# Mutations at the interface between an antibody Fv and an ArsR family regulator

The surface covered by the starting antibody lies mainly on two helices near the target's N-terminus and on the loop that follows them. It combines a hydrophobic patch, exposed backbone groups and a stretch of charged side chains. The target is an ArsR family transcriptional regulator from an unclassified Candidatus Bathyarchaeota, possibly a single domain of it. All structures and binding outcomes described here are predictions from a computational model, not measurements.

Target sequence: MELDFVDRAILDNMQGSVGVSELADRTGFARTTVLMHLHRLERLGIVVHKKVFTGRRGRPRLLYKLKRPHPSITATANPILIEFKKLRHLCRFEKGRWCKKIKKKCTPKNCPFPIR

Starting Fv: VH: DVQLQESGPSLVKPSQTLSLTCSVTGDTIIYKSWSWIRKFPGNRLEYMGYVNALGDTVYNPSLKSRISITRDTSKNQYYLDLNSVTTEDTATYYCANGAYGYWGQGTLVTVSA VL: DIVLTQSPATLSVTPGNSVSLSCRASQSVDDRLHWYQQKSHESPRLLIKYTDELESGIPSRFSGSGSGTDFTLSINSVETEDFGMYFCQQSNSNPWTFGGGTKLEIK

The predicted pose of the binder on its target:
């Protein structure tokens, strides 16, 4: 099971039960990106959620937390630099060795993400 | 325990660039967003902008092209550059994590001839 | 920009009494409204996040309520350590903005 950079950033910000908006605010990712990865992490059995009704008009708030420390996750739960080869394979900005985010070649030297 | 500490000059002349550093201890800056906030005389607070976990920035439109926020993950620091300052930029400058959360102690920057 | 209007500007209270501080937004901020306390010569301290979520380490006499455009910070049985400035802040729309503050002072 391989977690991408966004998965790891979300998990780094999970202290107790946390809402989607808080994770988005903590990481700076779009709310939709955070939610999509949370659904994936939930399908993998890494996180769980509960609904909290606040009495406000609209949808109930979803709070997420780690289900239980998984041995492989806790061993990698500290800040993790992603190997460039793995990041490039998963990167949505890479096309044909070109990085659409920085408009330069996709190389370890040019990469704007935390790599090793 | 996460701690944020602002550093930089306390006095800057008009038209110069204000440059500040935020040093973060107790957590890595890699997986979070980090912001700069300032408090003007008279207690008005203003978000200046932030840098996210991917290194992308969002700036307050009122600062437009004058502001630059950058980071150095190897030093666990992030930075503010504010160009072409005037006396209206005199304020206490804070670094902070994200949209809300922990703040540094703040540093007063005076812009004066 | 979303304008947050705090009222009253100053609130005088005798310790032991309860108070409510108001924050009104110029347009809906959903539940993304946060409250800070700032004492003289200190950094703002987060009290309440997302309208009603008490931050860890904050006394339970603080509580938040509201939604959309109308928000309230309540302090049950004010203690002498509670005097200072209180700010609301929204994170729903960029630029994120603060209210003008309410000064809580001893009567």
């Amino acid at each position: 099971m391989e977690l991408d950079f966004v998965d790891r950033a979300i998990l780094d910000n999970m202290q107790g039960s946390v809402g989607v908006s808080e994770l988005a605010d903590r990481t700076g990712f779009a709310r939709t990106t955070v939610l999509m990865h949370l659904h994936r992490l939930e399908r993998l059995g890494i996180v769980v959620h509960k609904k909290v009704f606040t009495g406000r008009r609209g949808r109930p708030r979803l709070l997420y937390k780690l289900k239980r420390p998984h041995p492989s996750i806790t061993a990698t739960a500290n800040p993790i630099l992603i190997e460039f080869k793995k990041l490039r394979h998963l990167c949505r900005f890479e096309k044909g060795r070109w990085c659409k985010k920085i408009k330069k070649k996709c190389t370890p030297k040019n990469c704007p993400f935390p790599i090793r | 325990d996460v701690q944020l500490q602002e550093s930089g000059p306390s006095l800057v002349k008009p038209s110069q660039t204000l440059s500040l550093t935020c040093s973060v201890t107790g957590d890595t800056i890699i997986y979070k967003s980090w912001s700069w906030i300032r408090k003007f005389p008279g207690n008005r607070l203003e978000y200046m902008g932030y840098v996210n976990a991917l290194g992308d920035t969002v700036y307050n439109p009122s600062l437009k092209s004058r502001i630059s926020i950058t980071r150095d993950t190897s030093k666990n620091q992030y930075y503010l550059d504010l160009n072409s300052v005037t006396t209206e930029d005199t304020a206490t400058y804070y670094c902070a994590n994200g949209a809300y959360g922990y703040w540094g102690q703040g540093t007063l920057v005076t812009v004066s001839a | 920009d979303i304008v947050l209007t705090q009222s009253p500007a100053t609130l005088s209270v005798t310790p032991g009494n309860s108070v409510s501080l108001s924050c009104r937004a110029s347009q809906s901020v959903d539940d993304r409204l946060h409250w800070y306390q700032q004492k003289s010569h200190e950094s703002p301290r987060l009290l309440i996040k997302y309208t009603d979520e008490l931050e860890s380490g904050i006394p339970s006499r603080f509580s938040g309520s509201g939604s959309g455009t109308d928000f309230t910070l309540s302090i049950n049985s004010v203690e002498t350590e509670d005097f200072g400035m209180y700010f609301c802040q929204q994170s729903n729309s960029n630029p994120w903005t603060f209210g003008g503050g309410t000064k809580l002072e001893i009567k």

Residues are numbered sequentially along each chain, not by an antibody numbering scheme. Each design is made from the working design, the best so far, and is compared with it.

## Heavy-chain Y31E + light-chain D31T

Heavy-chain Y31, in CDR-H1, rests against target F5, R8, A9 and D12, and its backbone hydrogen-bonds to N13. Light-chain D31, in CDR-L1, forms a salt bridge with target R56. The design ranks far lower, and the model cannot place it reliably. Glutamate may be repelled by target D12 and covers the patch poorly, but the lost salt bridge could also contribute.

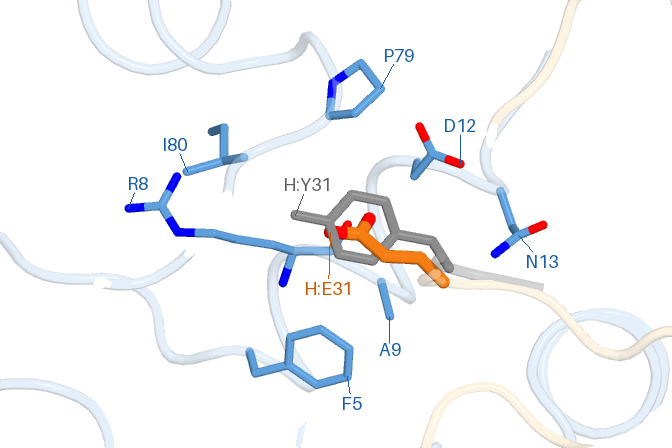
Heavy-chain Y31E near target F5, R8, A9 and D12, with the old side chain gray, the new one orange and target residues blue. Dashes in these pictures mark polar contacts in a single prediction; the text counts only contacts that most of the models share.

## Heavy-chain Y31H + L54F

Heavy-chain Y31 and L54 both touch target F5, and the leucine, in CDR-H2, also lies against F29. This pair is inferior by the score and yields no dependable binding geometry. Histidine may be too polar or phenylalanine too bulky; their effects cannot be separated.

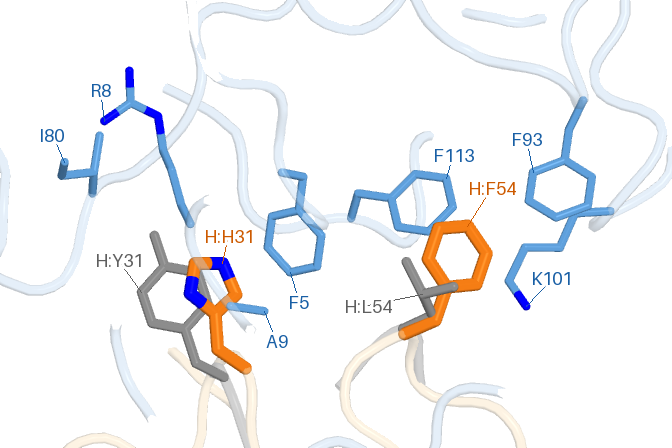
Heavy-chain Y31H + L54F with target F5, R8 and A9.

## Heavy-chain I30R

Heavy-chain I30, in CDR-H1, packs against target F5. With arginine there, the ranking is essentially unchanged. The new side chain still touches F5, probably through its aliphatic stem, and its proximity to the similarly charged target R8 carries no evident net cost.

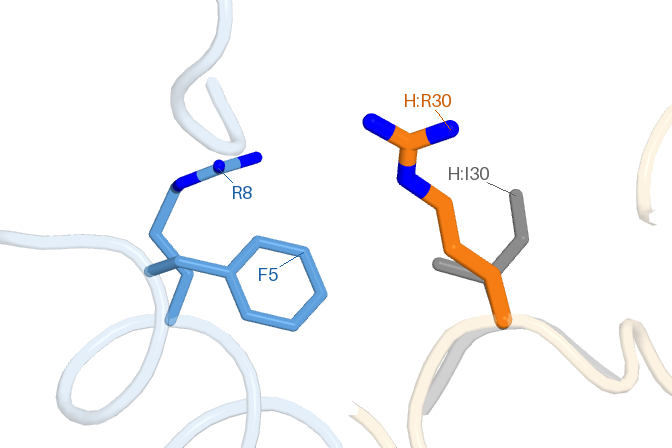
Heavy-chain I30R beside target F5 and R8.

## Heavy-chain D56G

Heavy-chain D56, in CDR-H2, has no persistent contact with the target. The design ranks about level with the working design. Glycine makes no lasting contact either, so the side chain appears dispensable in this pose.

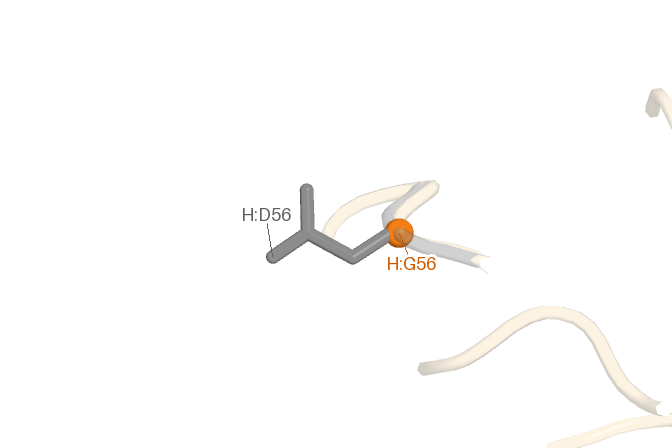
Heavy-chain D56G, with no target residue close enough to be drawn.

## Heavy-chain N52L + light-chain Y50N

Heavy-chain N52, in CDR-H2, touches target G28 and hydrogen-bonds to its backbone. Light-chain Y50, in CDR-L2, lies over target S21 and E22, with hydrogen bonds to their backbone and to D25. The result is far inferior by the score, and its position on the target is uncertain. Leucine's side chain cannot hydrogen-bond and asparagine is much shorter than tyrosine, so either mutation could be responsible.

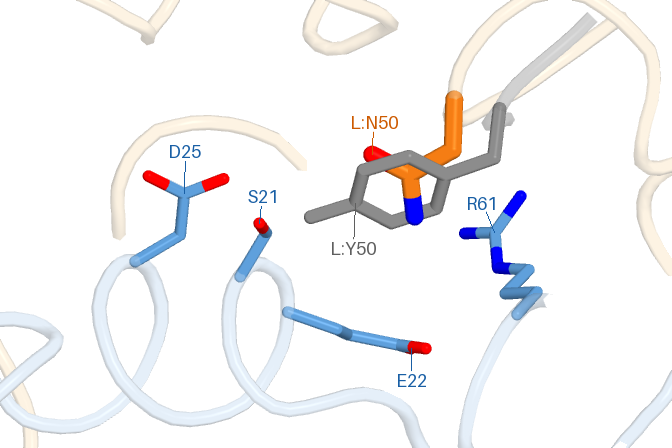
Light-chain Y50N near target S21, E22, D25 and R61.

## Heavy-chain Y31F

This mutation removes only the hydroxyl from heavy-chain Y31, the residue covering target F5, R8, A9 and D12. The ranking holds steady. Phenylalanine retains that packing and the backbone hydrogen bond to target N13, suggesting that the ring matters more than its hydroxyl.

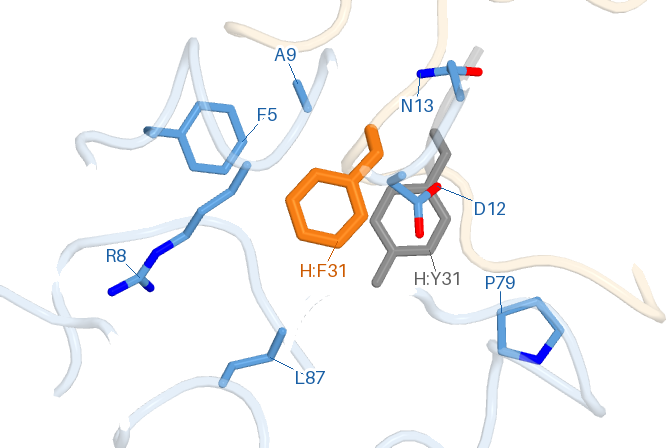
Heavy-chain Y31F among target F5, R8, A9, D12 and N13.

## Heavy-chain I30R + D56G

Two earlier mutations are combined, at heavy-chain I30, which touches target F5, and heavy-chain D56, which has no regular partner. Together they rank about the same as the working design. Arginine keeps the F5 contact and glycine adds none, as when each is tried alone.

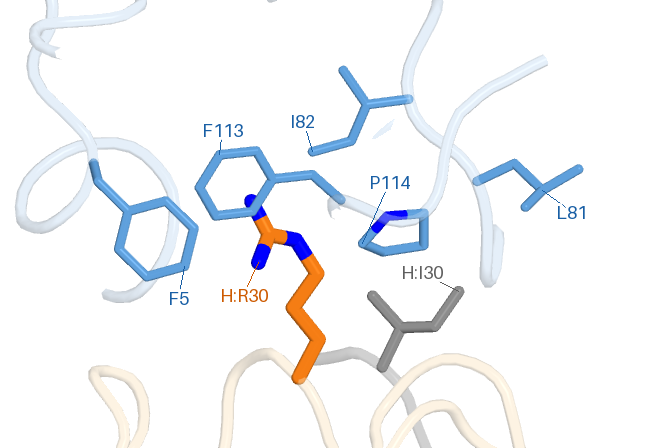
Heavy-chain I30R with target F5, L81 and P114.

## Light-chain Y50R

Light-chain Y50 packs against target S21 and E22 and hydrogen-bonds to them and to D25. Its replacement by arginine is comparable by the score. Arginine touches E22 but loses the hydrogen bonds and approaches the positive target R61. A long cationic side chain near the acidic residues may compensate, so tyrosine itself does not seem essential.

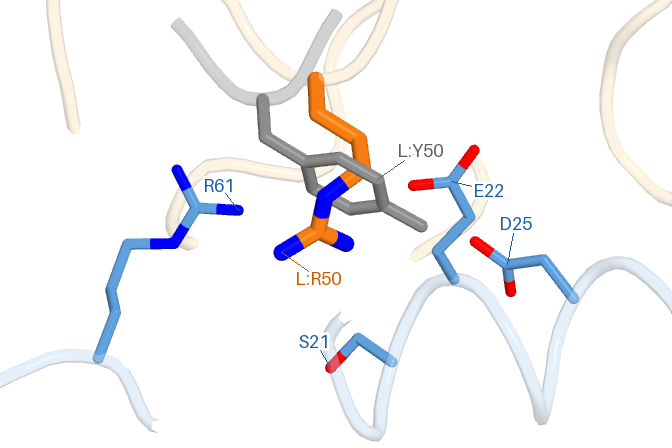
Light-chain Y50R near target S21, E22, D25 and R61.

## Heavy-chain S33A

The hydroxyl of heavy-chain S33, in CDR-H1, hydrogen-bonds to the backbone of target D25 and R26, while its main chain bonds to that of R26. The alanine design ranks higher and becomes the working design. Only the main-chain bond remains. Lost contacts do not explain a gain, though a small nonpolar group may sit more easily against this helix end than a hydroxyl that must shed water.

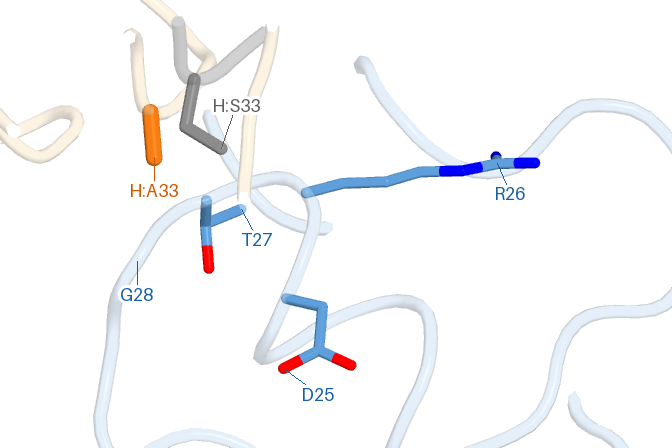
Heavy-chain S33A against target D25, R26, T27 and G28.

## Light-chain N92D

Light-chain N92, in CDR-L3, makes no sustained target contact. Aspartate leaves the ranking much as it was and is not retained. It forms a salt bridge and a backbone hydrogen bond with target R31, but the pose shifts. Heavy-chain N52 loses its bond to target G28, and light-chain R32 exchanges its salt bridge with target D25 for a hydrogen bond to S21. These gains and losses plausibly cancel.

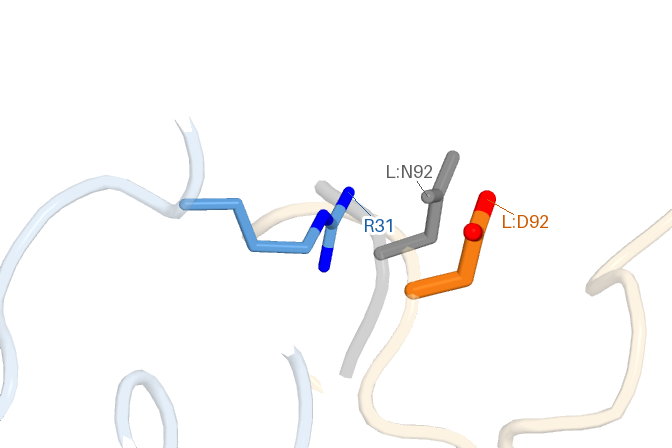
Light-chain N92D beside target R31.

## Heavy-chain G98S + light-chain N92E

Heavy-chain G98, in CDR-H3, only grazes target D25, and light-chain N92 has no stable partner. The design ranks far higher, and both mutations join S33A in the working design.

Neither new side chain engages the target consistently. Instead, heavy-chain Y100 moves its hydrogen bond from target E22 to N13 and stops touching D25, heavy-chain A99 packs against target R26, and heavy-chain R71, in the framework, bonds to the backbone of target P112. The benefit is probably indirect, perhaps through a reshaped CDR-H3, but neither mutation is tested alone.

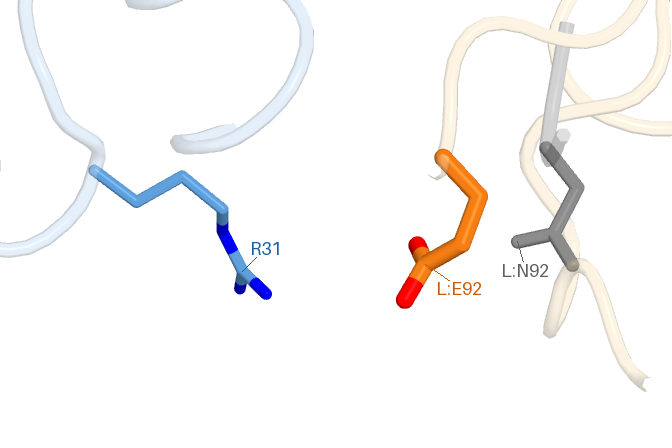
Light-chain N92E near target R31.

## Heavy-chain I30R in the S33A + G98S + N92E background

Heavy-chain I30 now touches target P79, L81 and P114 as well as F5. Arginine again makes little difference to the ranking, and isoleucine stays. Only the F5 contact survives at this position, while heavy-chain D56 loses a recently formed salt bridge with target K101 and heavy-chain R71 its bond to target P112. These peripheral contacts appear to be expendable here.

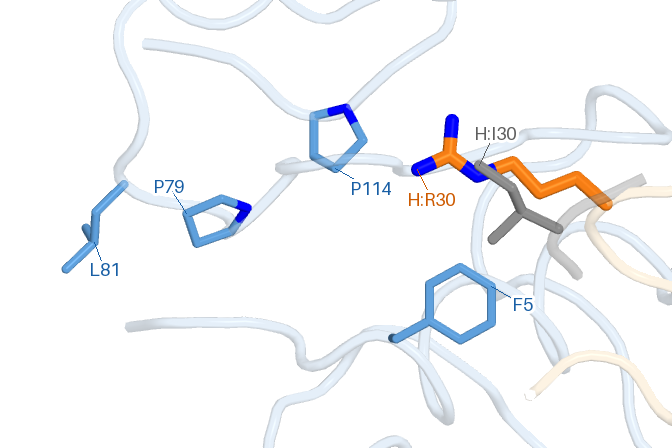
Heavy-chain I30R with target F5, P79, L81 and P114.

## Heavy-chain A53K + light-chain S91H

Heavy-chain A53, in CDR-H2, packs against target F29 and shares a main-chain hydrogen bond with T27. Light-chain S91, in CDR-L3, hydrogen-bonds to target D25. This design is far inferior by the score, with no well-defined complex. A long, charged lysine may not fit beside F29, although the histidine could share the blame.

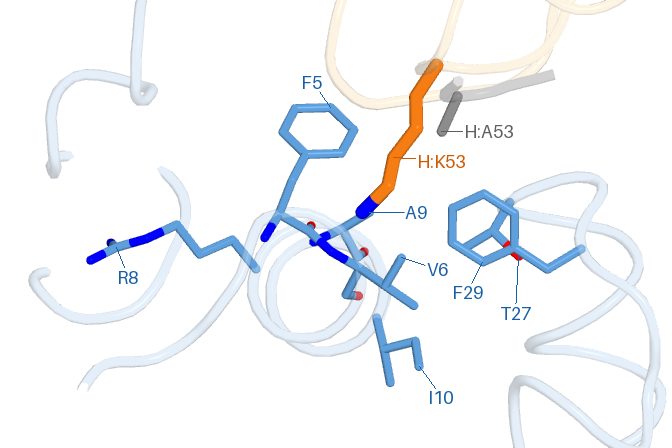
Heavy-chain A53K near target F5, A9, T27 and F29.

## Heavy-chain Y31M + D56W

Heavy-chain Y31 now reaches target P79 in addition to its original partners, and heavy-chain D56 pairs with target K101. The double mutant ranks far lower. Methionine keeps the original contacts but not P79, and tryptophan finds no lasting partner. Heavy-chain I30 and R71 also lose target P114 and P112, respectively.

Similar peripheral losses accompany I30R without penalty, so they are unlikely to be the whole cause. The missing ring or the bulky tryptophan may matter more.

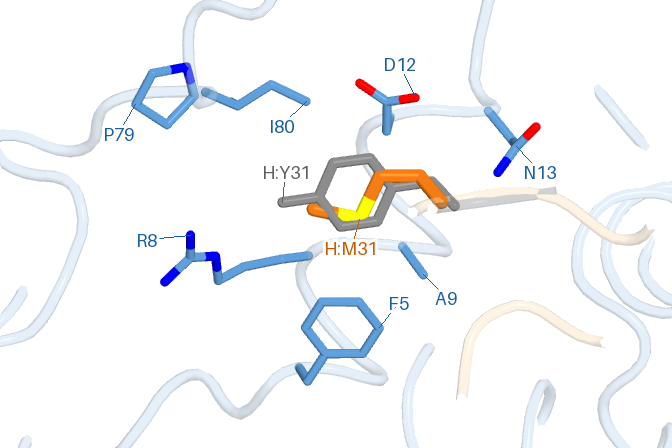
Heavy-chain Y31M among target F5, R8, A9, D12 and P79.

## Light-chain R32T

Light-chain R32, in CDR-L1, forms a salt bridge with target D25 while lying near the positive target R31. With threonine, the design ranks far lower. The short side chain merely brushes target R61 and the pose shifts, breaking the hydrogen bonds from heavy-chain A33 and N52 to target R26 and G28. A few new CDR-H1 contacts do not compensate. Arginine's reach and charge seem to help hold the Fv in register.

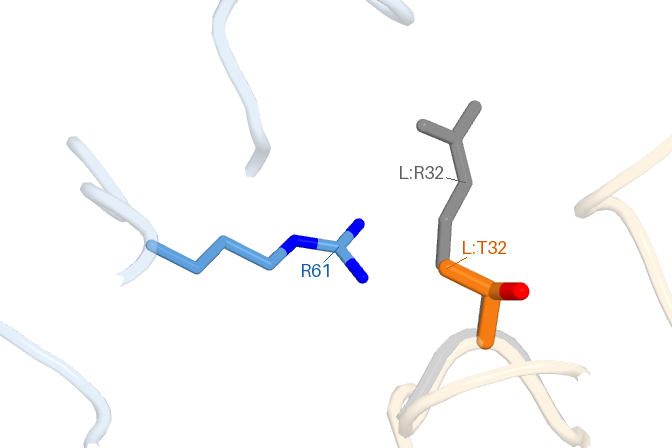
Light-chain R32T near target R61.

## Light-chain R32D

Here light-chain R32, the partner of target D25 and neighbour of R31, has its charge reversed. The outcome is far inferior by the score, and no reliable pose emerges. Aspartate might repel D25, but neutral threonine also fares badly, so loss of the arginine is the likelier common cause.

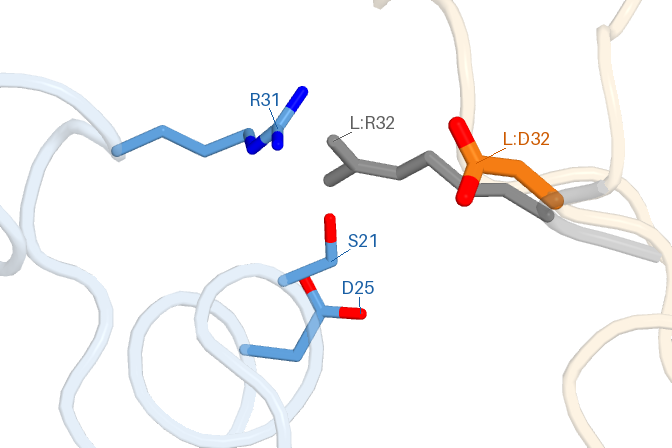
Light-chain R32D with target S21, D25 and R31.

## Light-chain S91R

Light-chain S91 offers a hydrogen bond to target D25. The arginine design ranks higher and becomes the working design. The new side chain packs against D25 and forms a salt bridge with it, probably a better match for a carboxylate than a neutral hydroxyl. Light-chain E92 also gains a backbone hydrogen bond to target R31, heavy-chain Y50 touches target G28, and heavy-chain D27 no longer lies close to the similarly charged target D12.

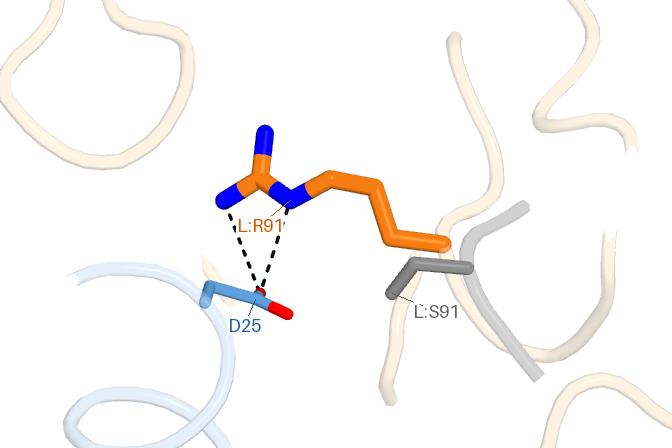
Light-chain S91R beside target D25.

## The resulting complex

The best design overall carries heavy-chain S33A + G98S and light-chain S91R + N92E. It ranks far higher than the starting Fv, and its interface is predicted with confidence.

Final Fv: VH: DVQLQESGPSLVKPSQTLSLTCSVTGDTIIYKAWSWIRKFPGNRLEYMGYVNALGDTVYNPSLKSRISITRDTSKNQYYLDLNSVTTEDTATYYCANSAYGYWGQGTLVTVSA VL: DIVLTQSPATLSVTPGNSVSLSCRASQSVDDRLHWYQQKSHESPRLLIKYTDELESGIPSRFSGSGSGTDFTLSINSVETEDFGMYFCQQRESNPWTFGGGTKLEIK

Light-chain R91 now supplies the salt bridge to target D25, while light-chain R32 hydrogen-bonds to target S21 and packs against R31. Light-chain E92 pairs with that same target arginine, and the heavy-chain framework reaches target K104, K109, P112 and I115.

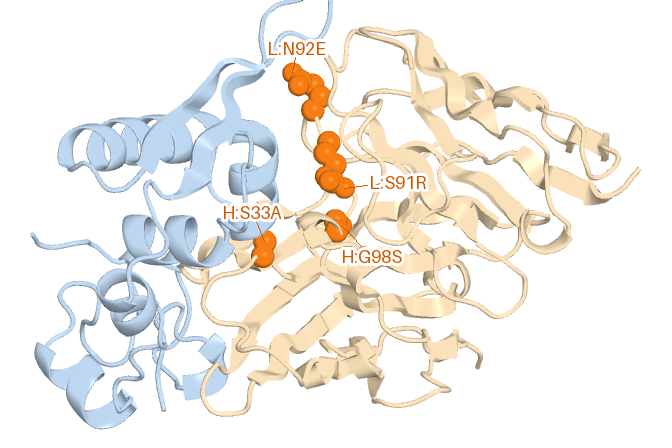
The final complex, with the target pale blue, the binder pale orange and side chains that differ from the start as orange spheres.

## What the predictions favor on this target

Over target F5, R8, A9 and D12, the predictions favor an aromatic ring at heavy-chain 31, either tyrosine or phenylalanine, with heavy-chain K32 pairing with D12. Designs with glutamate, histidine or methionine there rank lower, although each carries a second mutation. Heavy-chain 30 accepts isoleucine or arginine.

Along target R26 to F29, the modelled interface relies on backbone hydrogen bonds and close packing. Alanine is preferred to serine at heavy-chain 33. Heavy-chain N52, A53 and L54 are best kept, since bulkier replacements appear only in lower-ranking pairs.

Around target S21, E22 and D25, the predictions favor arginine at light-chain 91 and 32, and tolerate tyrosine or arginine at light-chain 50. Acidic residues find their partners farther out, with light-chain E92 at target R31 and light-chain D31, D52 and E53 at target R61. Heavy-chain S98 and light-chain E92 are supported as a pair. The clearest change to avoid is replacing light-chain R32 with a short neutral or acidic side chain, which is predicted to weaken binding greatly.